Researcher: The target is a tRNA (guanine(46)-N(7))-methyltransferase from Clostridia, and the design is a 75-residue minibinder.

Target: MNKYWPYTTLGIPDEMFNRNEVPMTKEEIRVLTLAKARLAPKQIVWDIGSGTGSLSVEAALAVPGGTVYAVEKNPRGLEMTAANSERFGVKNVVLVPGEAPTALQGLPAPHRVLVGGSGGQLPQILALVKERLLPGGRLVINAVTVETFSMCTKLLEGWCTGITQINISRSVPTGRVHLWRALNPVYIFTAEKDREEV

Starting design: MPDALRAFLLRRYIKAYRKERKKYRKKHPAKSPEGRKFRREWRRALRRVFRGAPGAEERRRELDEEDEEEEEEDE

How does it sit?

Modeller: The structures and every change in binding here are computed, not measured. From the binder's first helix, Leu9, Arg12 and Tyr13 gather around the target's Val96 and Pro97. Its second helix lies along a target helix, where Glu41, Arg44 and Arg48 form salt bridges with Arg76, Glu79 and Glu86, respectively.

Researcher: How is binding affected by the first step, Ile14Val/Ala16Leu?

Modeller: Positively, the prediction says, so this becomes the working design. Position 14 has no steady target contact either way. Ala16 had none, but the longer leucine reaches the target's Pro97, as Leu9 now does. That nonpolar packing may outweigh Arg12's lost hydrogen bond to the Pro97 backbone.

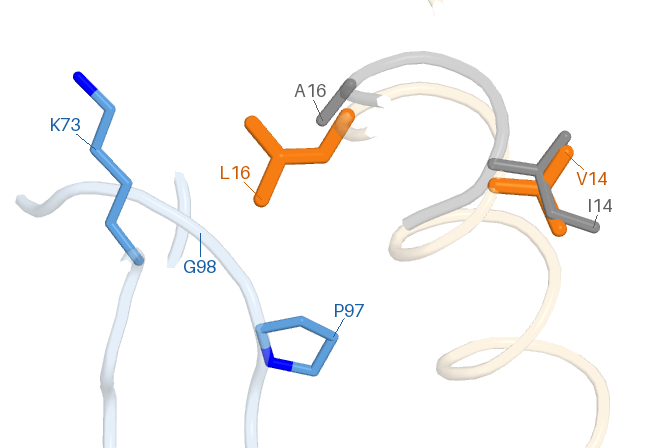
Ala16Leu and Ile14Val near the target's Lys73, Pro97 and Gly98, with old side chains gray, new ones orange and target residues blue. Here and below, any dashes link polar atoms that lie close in one sampled model; the text counts only contacts that most of the models share.

Researcher: Should Leu9Tyr/Phe50Leu bind worse than the working design?

Modeller: Yes, it is predicted to. Tyr9 gains a hydrogen bond to the target's Ala103 backbone while Arg12 loses its own. Positions 9 and 50 both leave Pro97, which may be the cost.

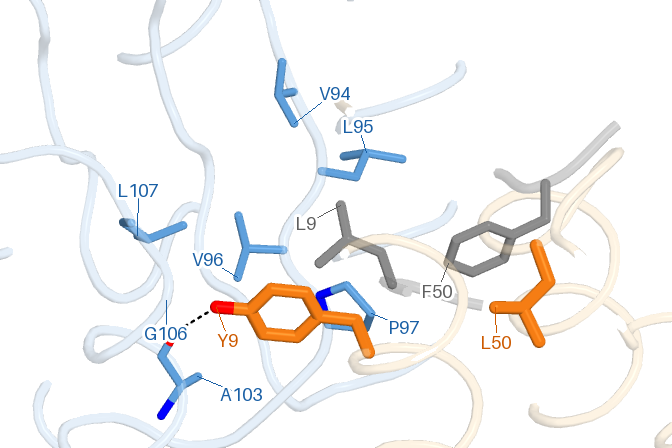
Leu9Tyr and Phe50Leu with the target's Val96, Pro97 and Ala103.

Researcher: How does Leu9Met/Arg44Ile/Ala45Leu change affinity?

Modeller: It is expected to fall sharply. Met9 slides from the target's Val96 and Pro97 to Val94 and Leu95. Uncharged Ile44 gives up the Glu79 salt bridge, bulkier Leu45 reaches Glu79, and the binder's Arg48 turns to that glutamate, abandoning Ala82, Ala83 and Glu86.

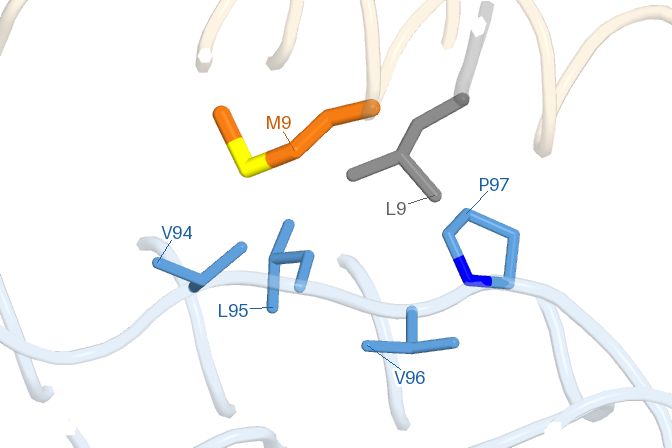
Leu9Met beside target residues Val94 through Pro97.

Researcher: True or false: Lys37Glu/Arg51Lys/Arg60Glu weakens binding.

Modeller: False, predicted binding strengthens, and these edits join the working design. Lys37 sat near the target's Arg76, positive against positive. None of the new residues makes steady contact, so relief of repulsion is plausible, though no edit is isolated. The binder's Phe50 leaves Pro97, suggesting that contact is dispensable.

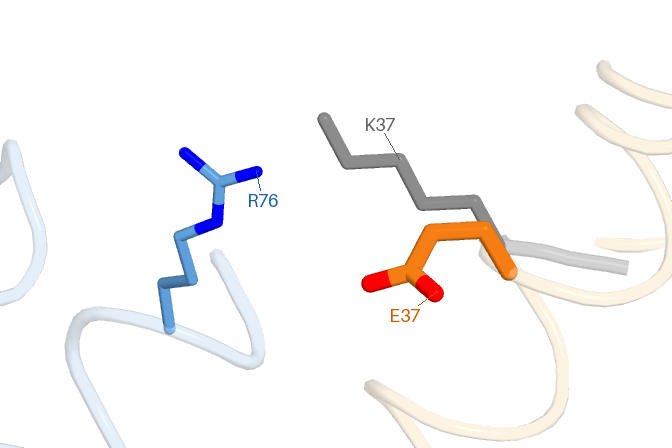
Lys37Glu and the target's Arg76.

Researcher: What does Trp42Ile/Arg44Lys do to binding?

Modeller: It harms it badly in the prediction, leaving no reliable placement. Trp42 lay against the target's Pro75, and Arg44 paired with Glu79. Isoleucine lacks the broad ring and lysine the forked, hydrogen-bonding tip; either loss could matter.

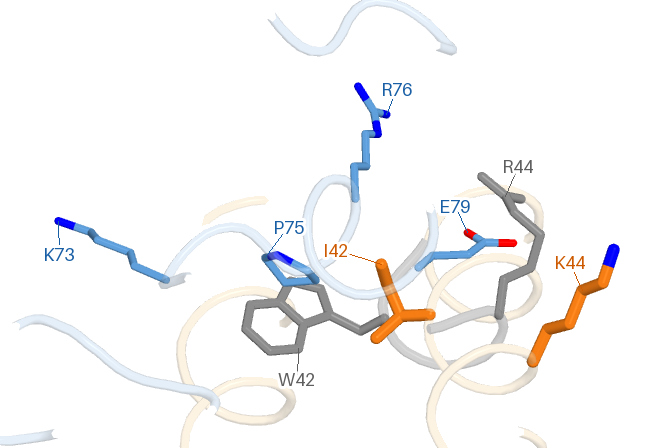
Trp42Ile and Arg44Lys with the target's Pro75, Arg76 and Glu79.

Researcher: For deciding what to keep, should Arg12Gln/Trp42Leu bind worse?

Modeller: Yes, far worse, as modelled. Arg12 hydrogen-bonded to the target's backbone at Ala103 and Gln105, whereas the shorter glutamine bonds at Pro97. Leu42 still meets Pro75, but the binder shifts and its Glu41 loses the Arg76 salt bridge.

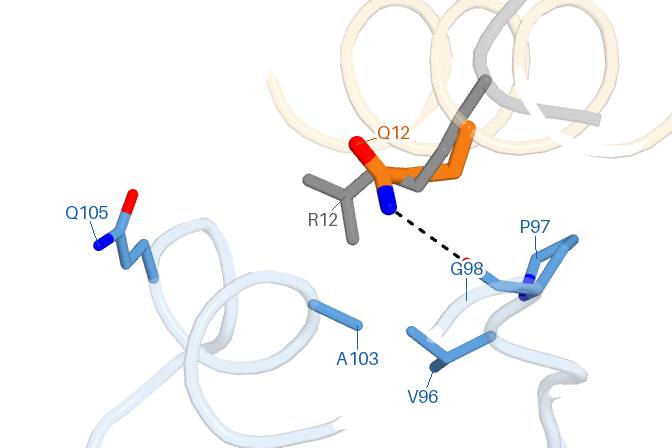
Arg12Gln with the target's Pro97, Ala103 and Gln105.

Researcher: How does affinity change with Tyr13Asn/Glu20Leu/Arg44Glu?

Modeller: The predicted drop is large, and the binder's position becomes uncertain. Small, polar asparagine replaces a ring resting on the target's Leu78 and Pro97. Leucine cannot keep Glu20's salt bridge to Lys73, and Glu44 would presumably repel Glu79.

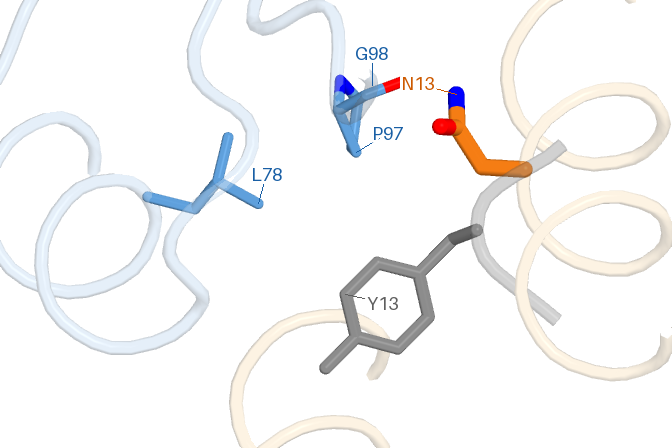
Tyr13Asn with the target's Leu78, Pro97 and Gly98.

Researcher: True or false: Leu16Asp/Arg48Leu/Val49Met makes a weaker binder.

Modeller: True, much weaker by prediction. Leu16 rested on the target's Lys73 and Pro97, while charged Asp16 only grazes Gly98. Leu48 loses Ala83 and the Glu86 salt bridge. Met49 adds Pro97 to valine's contacts with Leu78 and Leu95, apparently too little compensation.

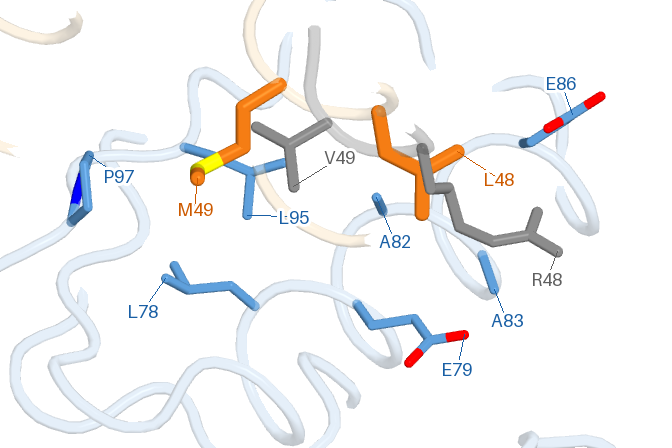
Arg48Leu and Val49Met with the target's Leu78, Ala82, Glu86 and Leu95.

Researcher: How is binding affected by Tyr13His/Glu41Phe/Ala45Lys?

Modeller: Very negatively in the model, with no trustworthy arrangement. Histidine offers the target's Leu78 and Pro97 a smaller, more polar ring. Phenylalanine cannot form the Arg76 salt bridge, and lysine may crowd Pro75, where alanine fitted.

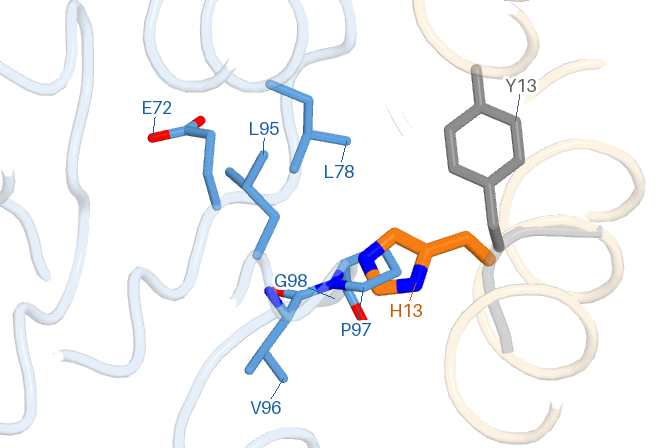
Tyr13His, laid onto the working design's pose, with the target's Leu78 and Pro97.

Researcher: Should Leu9Arg/Glu20Asp bind worse than the working design?

Modeller: Yes, worse is the prediction. Arg9 trades the target's nonpolar Val96 and Pro97 for Val94 and a hydrogen bond to Leu95's backbone. Asp20 keeps its charge but loses Lys73, perhaps because it is shorter than glutamate.

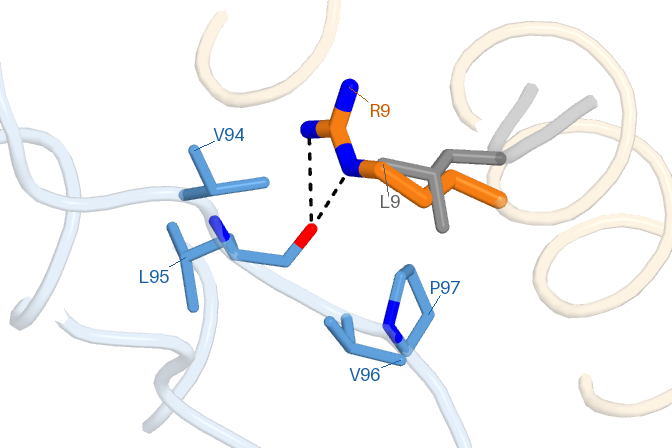
Leu9Arg beside target residues Val94 through Pro97.

Researcher: How does Met1Trp/Arg12Asp/Trp42Leu change affinity?

Modeller: Predicted affinity falls steeply, and no dependable pose emerges. Met1 touched the target's Val94, and Trp42 covered Pro75. Aspartate cannot donate Arg12's hydrogen bonds to backbone oxygens, which is one plausible cause.

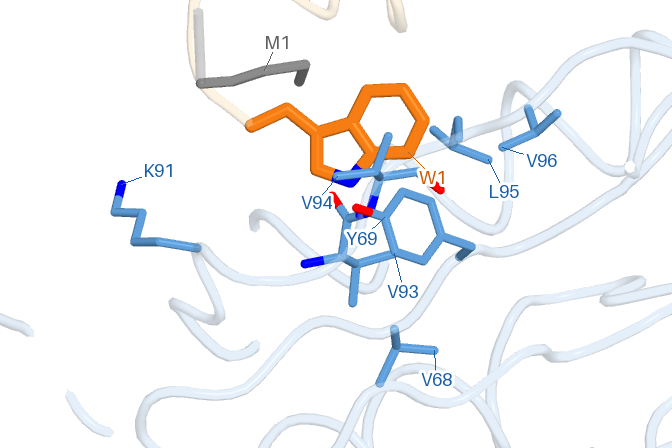
Met1Trp, laid onto the working design's pose, near the target's Tyr69, Val94 and Val96.

Researcher: True or false: Arg44Lys/Ala45Ile/Val49Leu weakens binding.

Modeller: True, and the computed loss is large. Lys44 only brushes the target's Glu79, and Leu49 loses Leu78. Ile45 reaches Glu79, and the binder's Arg48 again swaps Glu86 for Glu79. That echoes the Leu45 variant, but both also replace Arg44, so crowding and a vacated glutamate remain competing explanations.

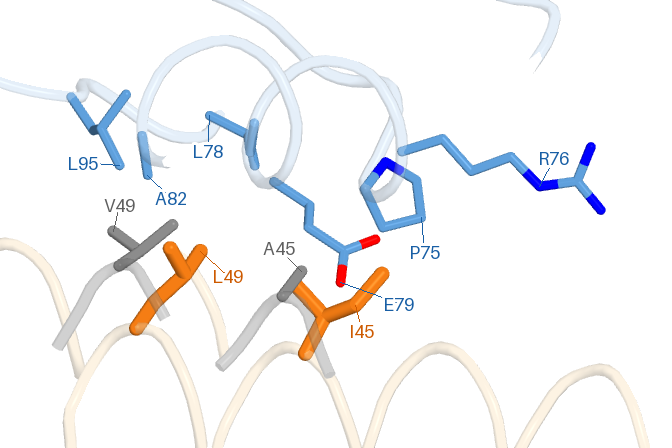
Val49Leu and Ala45Ile with the target's Pro75, Leu78, Glu79 and Leu95.

Researcher: What does Leu16Tyr/Glu41Leu do to binding?

Modeller: It is predicted to suffer greatly. Tyr16 hydrogen-bonds to the target's Lys73 backbone but trades Pro97 for Gly98. Leu41 touches Pro75 and Arg76 without glutamate's salt bridge, so nonpolar contact may be a poor substitute there.

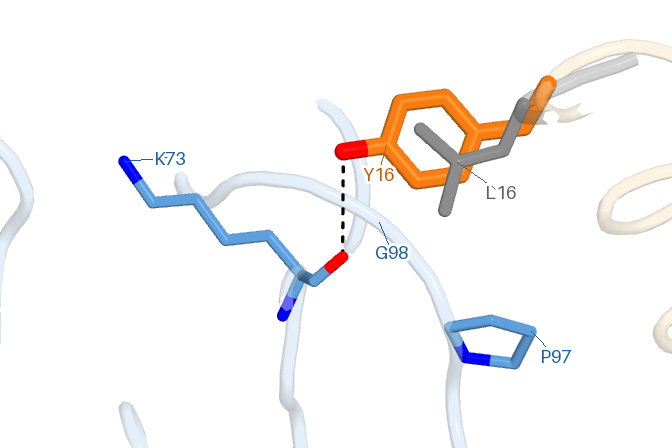
Leu16Tyr with the target's Lys73, Pro97 and Gly98.

Researcher: Should Leu16Trp/Glu20Val/Arg44Met bind worse?

Modeller: Yes, it is expected to be far worse. Trp16 keeps leucine's contacts and adds the target's Gly98, though the binder's Tyr13 loses Leu78. Val20 leaves Lys73, and Met44 only rests against Glu79. The lost salt bridges may outweigh the added packing.

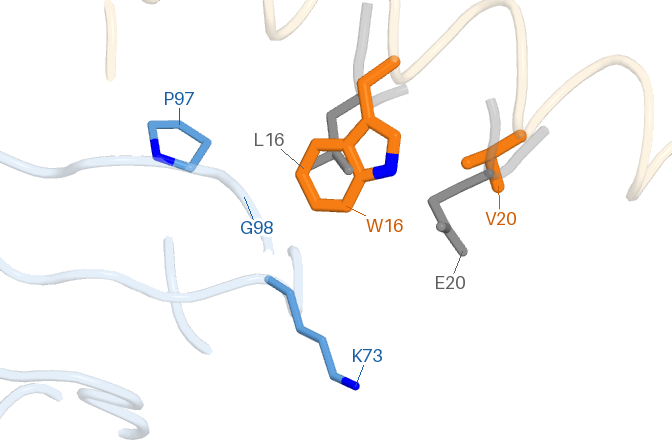
Leu16Trp and Glu20Val with the target's Lys73, Pro97 and Gly98.

Researcher: How does Glu20Tyr/Arg44Phe change affinity?

Modeller: It lowers predicted affinity substantially. Tyr20 replaces the salt bridge to the target's Lys73 with a hydrogen bond to Glu99, and Phe44 hardly meets Glu79. Neutral rings seem ill suited to these charged partners.

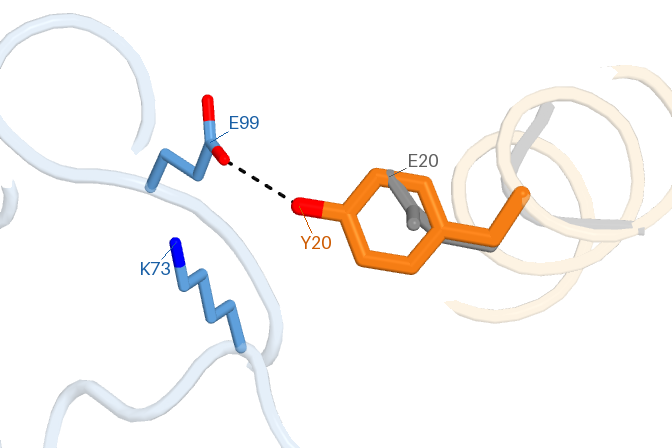
Glu20Tyr with the target's Lys73 and Glu99.

Researcher: Which design is best overall?

Modeller: The one carrying Ile14Val/Ala16Leu/Lys37Glu/Arg51Lys/Arg60Glu. It is predicted to bind far better than the start, with a confidently modelled interface.

Final design: MPDALRAFLLRRYVKLYRKERKKYRKKHPAKSPEGREFRREWRRALRRVFKGAPGAEERERELDEEDEEEEEEDE

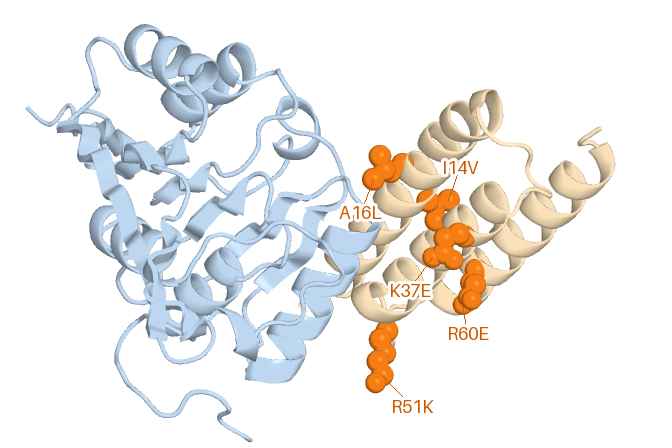
The whole final complex, target pale blue and binder pale orange, with side chains that differ from the start as orange spheres.

Researcher: What does this target want from a binder?

Modeller: Edits always came in groups, so individual preferences are inferences. The predictions favor nonpolar cover around the target's Pro97 from the binder's Leu9, Tyr13 and Leu16, with Arg12 bonding to the nearby backbone. They favor broad Trp42 and small Ala45 against Pro75, and Val49 against Leu78 and Leu95.

They also favor opposite charges with enough reach: the binder's Glu20 for the target's Lys73, Glu41 for Arg76, Arg44 for Glu79 and Arg48 for Glu86. They argue against a positive charge at binder position 37, charges at 9 or 16, bulk at 45, and trading salt bridges for nonpolar contact.